# Mutating a nanobody against a Bdellovibrionota PPC domain-containing protein

The target was a PPC domain-containing protein from Bdellovibrionota.

Target sequence, possibly one domain of the protein: MMQVQKGEKGWSVRLDIDEPLFGSLEKIAFENNWKSGFIWGLGALKNCELGFYHLHQKTYDRKMFKDEAELLALTGNLAMLEGKPFFHLHAVLGGSDFKCFGGHLFMADVAVTCELFFSEQNIPASRVDNPIIGLKHLDFCGIK

Starting nanobody, numbered sequentially along the chain: EVQLVESGGGLVQAGGSLRLSCVASGITDRLLRMAWYRQPPGNERDWVATIEGSSKVYADSVKGRFTVSRDNAKNTLYLQMNSLEPEDTATYYCWDNQNYIWGQGTLVTVSS

A model of the two together, with the target as the first chain:
Amino acid sequence: MMQVQKGEKGWSVRLDIDEPLFGSLEKIAFENNWKSGFIWGLGALKNCELGFYHLHQKTYDRKMFKDEAELLALTGNLAMLEGKPFFHLHAVLGGSDFKCFGGHLFMADVAVTCELFFSEQNIPASRVDNPIIGLKHLDFCGIK
Amino acid sequence: EVQLVESGGGLVQAGGSLRLSCVASGITDRLLRMAWYRQPPGNERDWVATIEGSSKVYADSVKGRFTVSRDNAKNTLYLQMNSLEPEDTATYYCWDNQNYIWGQGTLVTVSS
């Protein structure tokens, strides 16, 4: 069962084996009223769906990596998207052959443990359409 | 383009049950991560449940009473709501984390 602890400088989170990464983070964000901030961590993941964004086509290539991999770095942020908390996460993973791979993270399960730190921001942040790039980018002009 | 349409809302007495549906149309690869949210009258939209792969996560306020499920062949997300309480009164929205879109919502009213 996951563990969440607020400290002086932010929140420490441990996710346990087989827990869904995004569903667990969304539950934690809802229960603790997280609206914006930064998240980072490490651990091991499986069933990772990674993406690479092709700017010209304005589409992602997506690939499922089912096998366990070392989570060497997870970085991301939380902002409001269409009125809900939204985690934008990227990951660097290591395979059993010690080769690295990574990308935009769409989905993952915890393979062994996942240890995260979340630092809340005291400024509004939201995700808004940017038609030039075809993605929703961070916006700090207030919640619109 | 992907569109989400919720249905199944209505008026029900406390203790009753409803089943909501959210049908996804358009080009969808898979319904990998989707969620239900609800907006009580005059309040912000609250998270209800998420389905991620085969895993399901629920808000504590609905755990044990609500069940999320999906039928990939029909591109449909379901929310089975049992033991409804007046506090469950809200417009229920389905959310697609792959395409970052909301459905239009379906109203659930629970009377005492």

All structures and effects on binding described here were computational predictions, not measurements.

1. The first design introduced Ser55Arg into CDR2 of the starting nanobody, the initial reference, where serine rested against target Pro20. Predicted binding improved, and this design became the reference. Arginine kept the Pro20 contact, formed salt bridges with target Asp18 and Asp109, and hydrogen-bonded to the Asp18 backbone. Reaching these acidic residues with a long, positive side chain probably outweighed the nearby like charge of target Lys46.

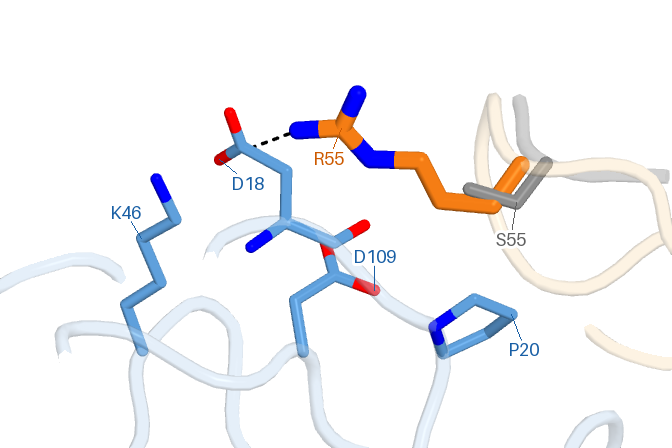
Ser55Arg, with the old side chain in gray, the new one in orange, and target Asp18, Pro20, Lys46 and Asp109 in blue. The close-ups each come from a single predicted structure, whose polar contacts are dashed; the discussion ignores those that don't recur across predictions.

2. Arg33Lys changed a CDR1 residue that lay against target Phe22 and hydrogen-bonded to the backbone of target Phe106. In terms of predicted binding, it was a large step backward from the reference and was dropped. Lysine preserved both interactions and the positive charge, so the contacts did not explain the loss.

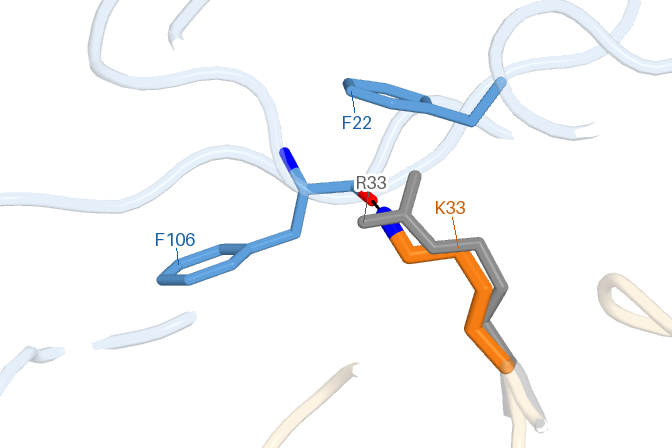
Arg33Lys beside target Phe22 and Phe106.

3. Arg30Pro replaced a CDR1 arginine that formed a salt bridge with target Glu49. The mutation left the binder's computed affinity about on par with the reference and was not kept. Proline made no steady contact with the target, which suggested that this salt bridge contributed little overall.

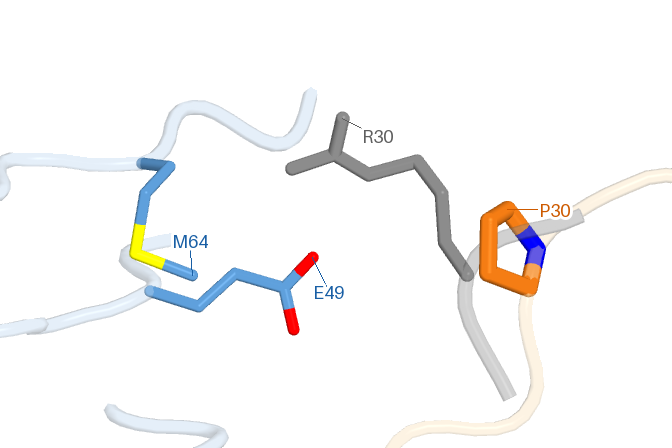
Arg30Pro with target Glu49 and Met64.

4. Val57His altered a CDR2 valine nestled against target Pro20 and the helix residues Gly23 and Lys27. The variant's modelled grip was far looser than before, and valine stayed. The nanobody could no longer be placed on the target with confidence. A larger, more polar ring may have fitted poorly so close to the helix.

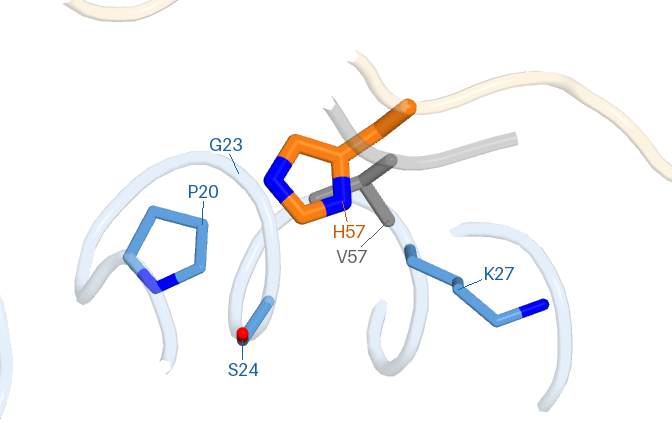
Val57His with target Pro20, Gly23, Ser24 and Lys27.

5. Tyr100Gln exchanged a CDR3 aromatic residue that touched target Leu81 and Phe86. Binding was predicted to improve greatly, making this design, with Arg55 and Gln100, the reference. Glutamine retained both contacts and also reached target Lys136. Elsewhere, binder Glu44 regained a salt bridge with target Lys35, and binder Trp95 regained contact with target Leu81. A slimmer, flexible amide may have suited this mix of hydrophobic and charged neighbours better than a bulky ring.

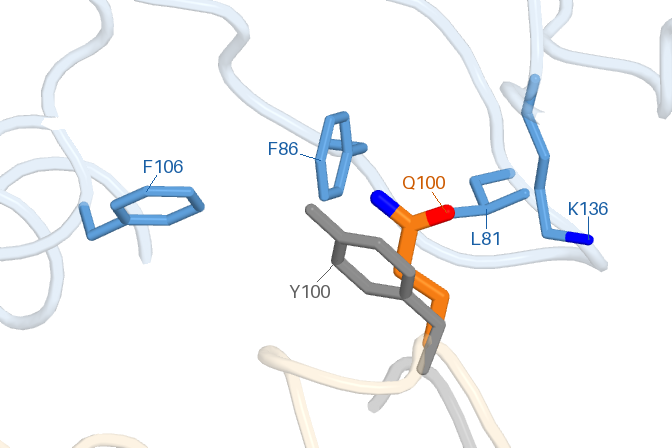
Tyr100Gln among target Leu81, Phe86, Phe106 and Lys136.

6. Val57Ile added a carbon to the CDR2 side chain facing target Pro20, Gly23 and Lys27. For predicted binding, this was a step backward from the reference, and it was discarded. Isoleucine held those contacts and added target Ser24, but binder Thr50 lost its hydrogen bond to target Glu26, and framework contacts with target Phe30 and Lys35 disappeared. The extra bulk may have nudged the nanobody out of position.

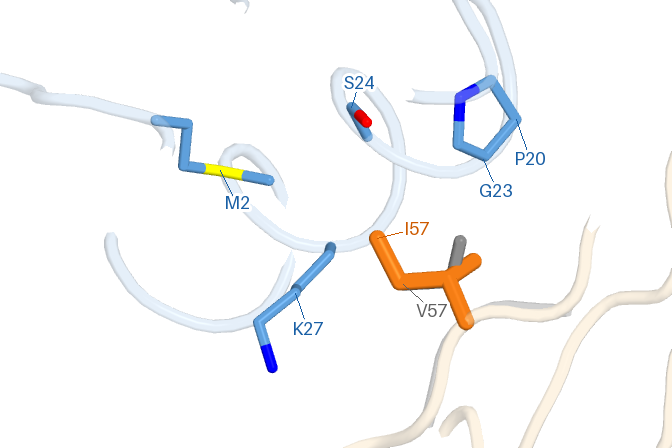
Val57Ile with target Met2, Pro20, Gly23, Ser24 and Lys27.

7. Arg55Tyr replaced the CDR2 arginine that paired with target Asp18 and Asp109 and touched Pro20. The prediction rated this binder far inferior to the reference, so arginine remained. No reliable binding arrangement emerged. Tyrosine could not form the salt bridges, but neither could the original serine, so the rigid ring may have carried a cost of its own.

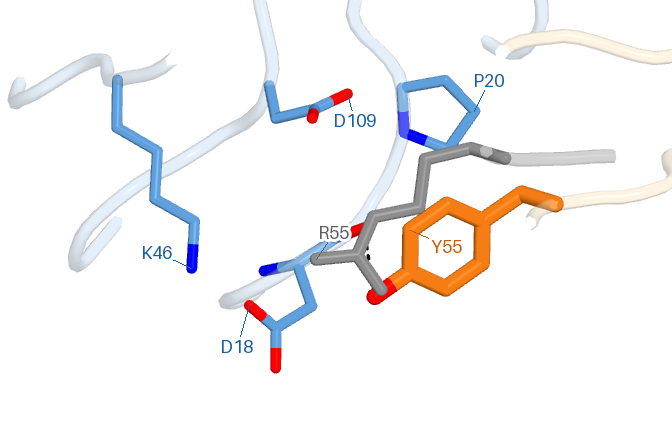
Arg55Tyr near target Asp18, Pro20, Lys46 and Asp109.

8. Glu52Met changed a CDR2 glutamate that touched target Pro20, Phe22 and Met107 and hydrogen-bonded to the target backbone at Phe22, Gly23 and Ala108. The computed grip was much looser than before, and the mutation was rejected. The model settled on no dependable pose. Backbone NH groups at the start of a helix, where target Phe22 and Gly23 sat, are good partners for a carboxylate, and methionine probably could not satisfy them.

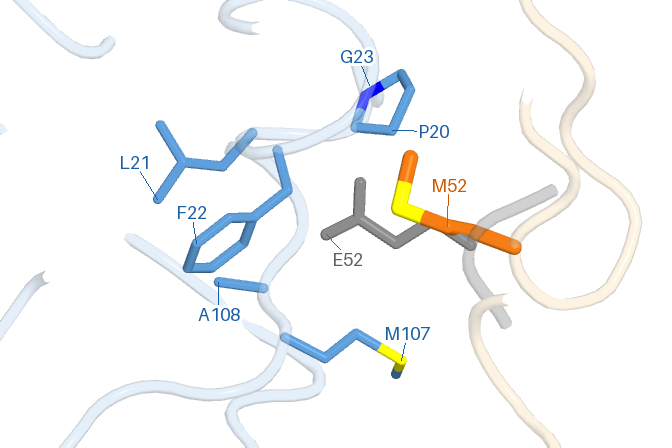
Glu52Met with target Pro20, Leu21, Phe22, Gly23, Met107 and Ala108.

9. Arg33Lys was tried again, now alongside Gln100. In this reference, the CDR1 arginine formed a salt bridge with target Glu26 in addition to its Phe22 and Phe106 contacts. Predicted binding weakened sharply, and the reference stood. This time the nanobody's placement was uncertain, leaving no trustworthy contacts to interpret. In both backgrounds, conserving the charge had not been enough.

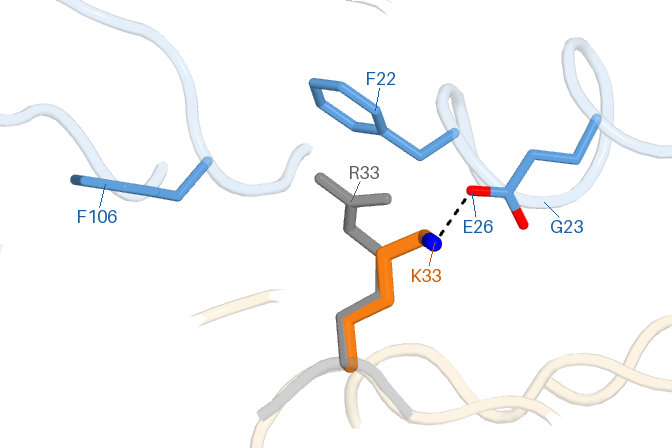
Arg33Lys with target Phe22, Gly23, Glu26 and Phe106.

10. Val57Tyr put an aromatic ring where the CDR2 valine met target Pro20, Gly23 and Lys27. In modelled binding, it was a major setback from the reference and was not retained. The complex could not be predicted with confidence. Together with histidine and isoleucine, tyrosine suggested that there was little room here for anything larger than valine.

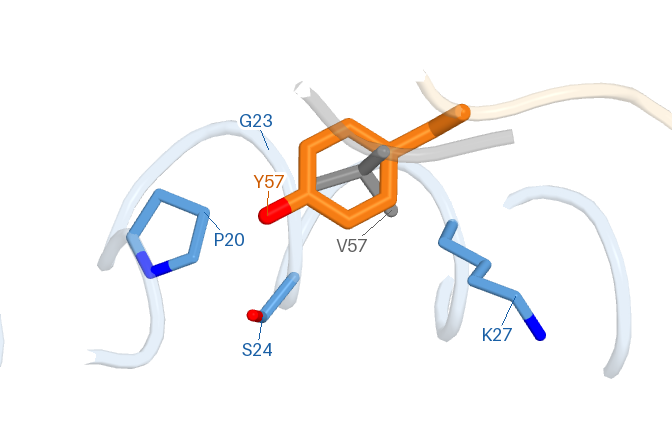
Val57Tyr beside target Pro20, Gly23, Ser24 and Lys27.

11. Tyr58Leu altered the next CDR2 residue, whose backbone hydrogen-bonded to target Lys27. The resulting binder was predicted to be roughly equal to the reference, which kept its tyrosine. Leucine only grazed Lys27, while binder Leu32 picked up a contact with target Glu49. Because the original bond came from the backbone, the side chain probably mattered little to the interface.

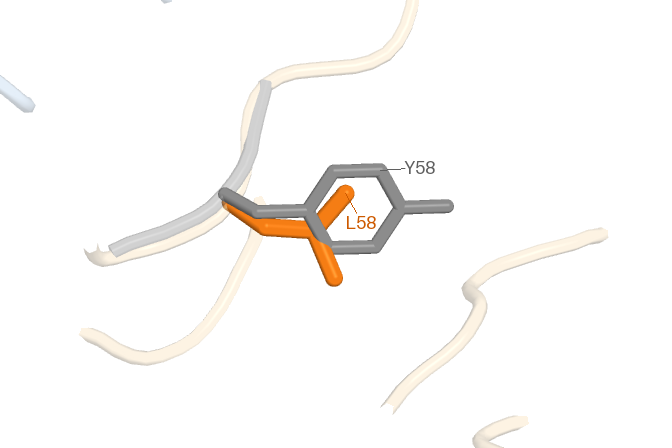
Tyr58Leu, with no target residue close enough to be drawn.

12. Thr50Val swapped a hydroxyl for a methyl group in CDR2, where threonine touched target Gly23 and hydrogen-bonded to Glu26. The variant's expected grip was looser than before, so threonine stayed. Valine made only marginal contact with either residue, and the salt bridge from binder Glu44 to target Lys35 vanished. Since the two side chains are similar in shape, the missing hydrogen bond was the likeliest cause.

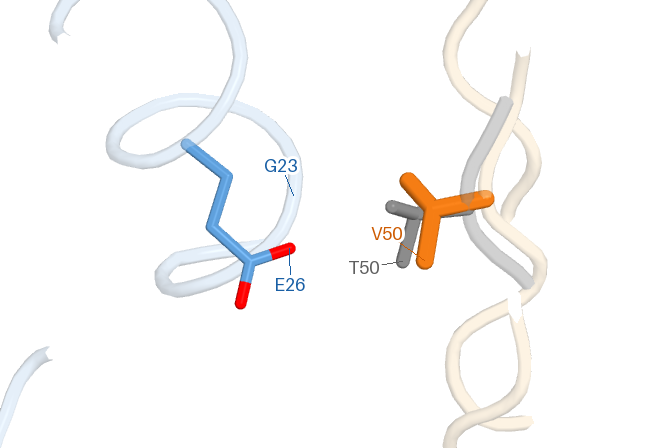
Thr50Val with target Gly23 and Glu26.

13. Gln100Ser shortened the CDR3 residue that spanned target Leu81, Phe86 and Lys136. Computed binding weakened relative to the reference, and the mutation was set aside. Serine touched only Lys136 and was probably too short to cover the hydrophobic pair. The framework contacts also shifted: binder Tyr37 replaced Asp46 against target Phe30, and the salt bridge to target Lys35 was lost.

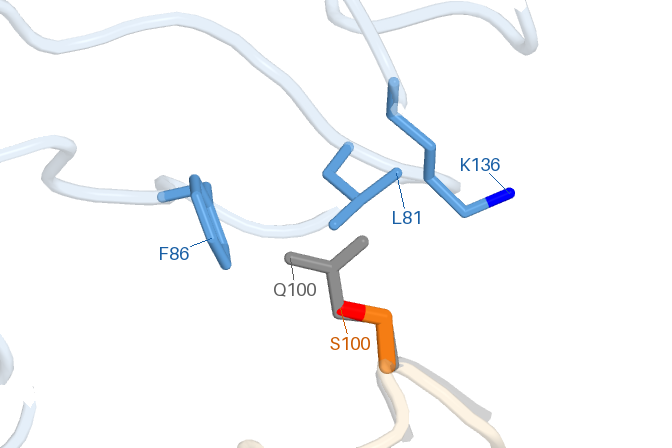
Gln100Ser with target Leu81, Phe86 and Lys136.

14. Arg33Asn put a short, neutral amide in place of the CDR1 arginine that engaged target Phe22, Glu26 and Phe106. In predicted binding, it was neither a clear gain nor a clear loss, and the reference was unchanged. Asparagine kept only the hydrogen bond to the Phe106 backbone. Binder Asp29 gained a salt bridge with target Arg62, while binder Trp102 lost its hydrogen bond to target Glu82. The Glu26 salt bridge thus appeared dispensable, or at least replaceable.

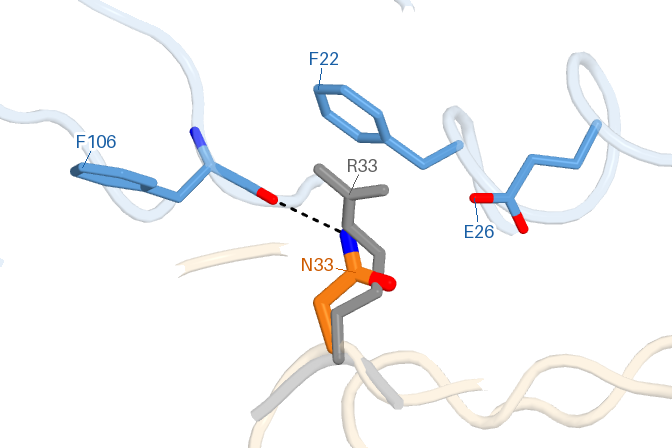
Arg33Asn beside target Phe22, Glu26 and Phe106.

15. Arg33Val replaced the same arginine, with its contacts to target Phe22, Glu26 and Phe106, by a small hydrophobic residue. The binder was predicted to be superior to the reference and took its place, carrying Val33, Arg55 and Gln100. Valine sat against target Phe22 and Met107, and binder Asp29 and Arg30 engaged target Arg62, although the salt bridge to target Lys35 and the hydrogen bond to target Glu82 were lost. A compact, nonpolar side chain probably suited this greasy patch and may have let CDR1 settle closer.

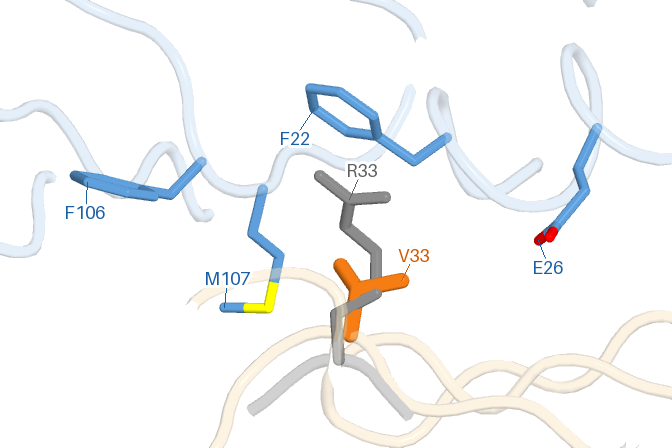
Arg33Val with target Phe22, Glu26, Phe106 and Met107.

16. Trp95Phe reduced the CDR3 ring system that lay across target Leu81, Glu82, Lys84 and Phe86. The modelled hold on the target was looser than before, and tryptophan was retained. Phenylalanine kept all of those contacts but Glu82, and CDR1 lost some of its contact with target Arg62. New hydrogen bonds from binder Gln98 and Trp102 to target Glu49 and Glu82, respectively, apparently did not compensate. The broader indole probably covered this surface better.

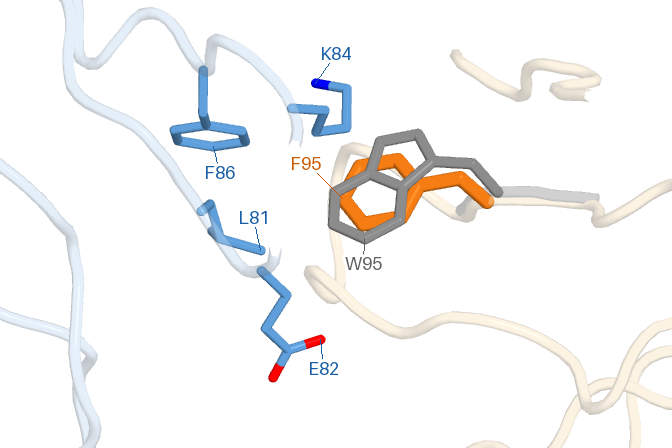
Trp95Phe with target Leu81, Glu82, Lys84 and Phe86.

17. Asp29Gly removed a CDR1 side chain that leaned on target Arg62 and formed a salt bridge with it. Predicted binding was essentially unchanged relative to the reference, so aspartate stayed. Glycine scarcely reached Arg62, but binder Arg30 was also no longer close to that like charge. Reduced repulsion may have offset the lost attraction, or the salt bridge may have been worth little.

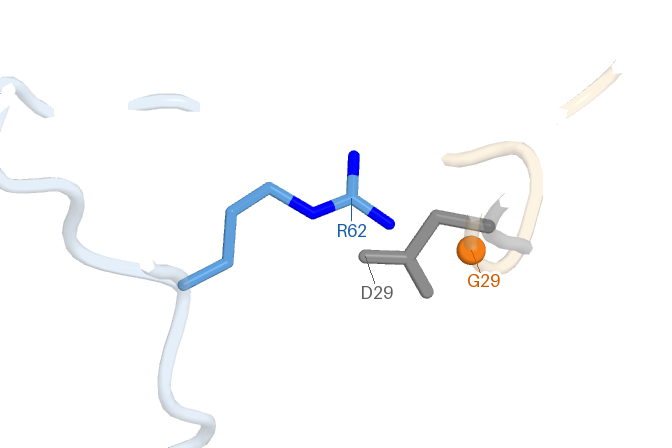
Asp29Gly beside target Arg62.

18. Gln100Asn took one methylene from the CDR3 side chain touching target Leu81, Phe86 and Lys136. In terms of computed binding, it was a step backward from the reference and was not adopted. Asparagine touched the same residues, so the local contacts did not explain the difference. Binder Gln98 gained a hydrogen bond to target Glu49, while binder Arg30 and Leu32 lost contacts with target Arg62, hinting that the shorter amide required the loops to shift.

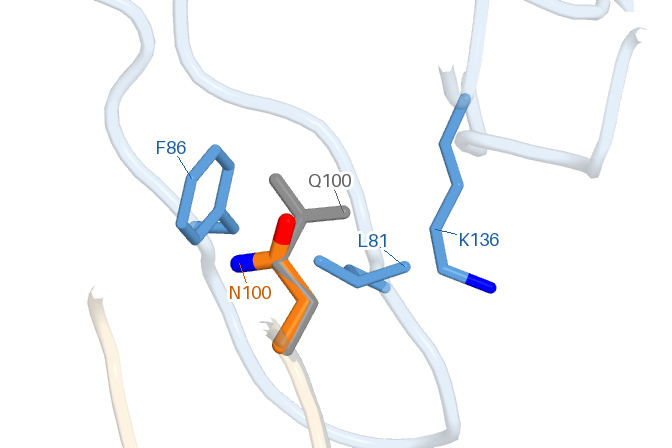
Gln100Asn with target Leu81, Phe86 and Lys136.

The best design overall combined Arg33Val, Ser55Arg and Tyr100Gln. It was predicted to bind far better than the starting nanobody, and its interface was modelled with confidence.

Final sequence: EVQLVESGGGLVQAGGSLRLSCVASGITDRLLVMAWYRQPPGNERDWVATIEGSRKVYADSVKGRFTVSRDNAKNTLYLQMNSLEPEDTATYYCWDNQNQIWGQGTLVTVSS

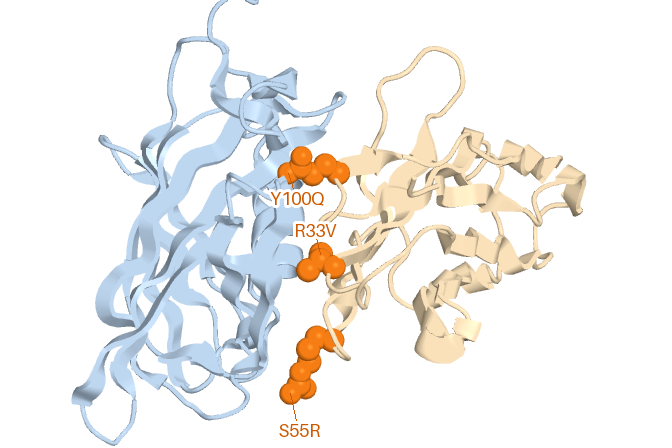
The whole final complex, with the target in pale blue, the binder in pale orange, and the side chains of binder Val33, Arg55 and Gln100 as orange spheres.

Around the target helix bearing Phe22 to Lys27, the predictions favored a closely fitted CDR2: a carboxylate at binder position 52 for the target backbone, a hydroxyl at 50 for target Glu26, a small valine at 57, and arginine at 55 for target Asp18 and Asp109. In CDR1, they favored a compact hydrophobic residue at 33 against target Phe22 and Met107. In CDR3, they preferred a broad tryptophan at 95 and the length of glutamine at 100, both over target Leu81 and Phe86.

The predictions disfavored extra bulk at binder position 57, nonpolar replacements at 50 and 52, tyrosine at 55, lysine at 33, a smaller ring at 95, and either tyrosine or shorter side chains at 100. Binder positions 29, 30 and 58 each tolerated the one mutation tried, suggesting that their side chains carried less of the interface.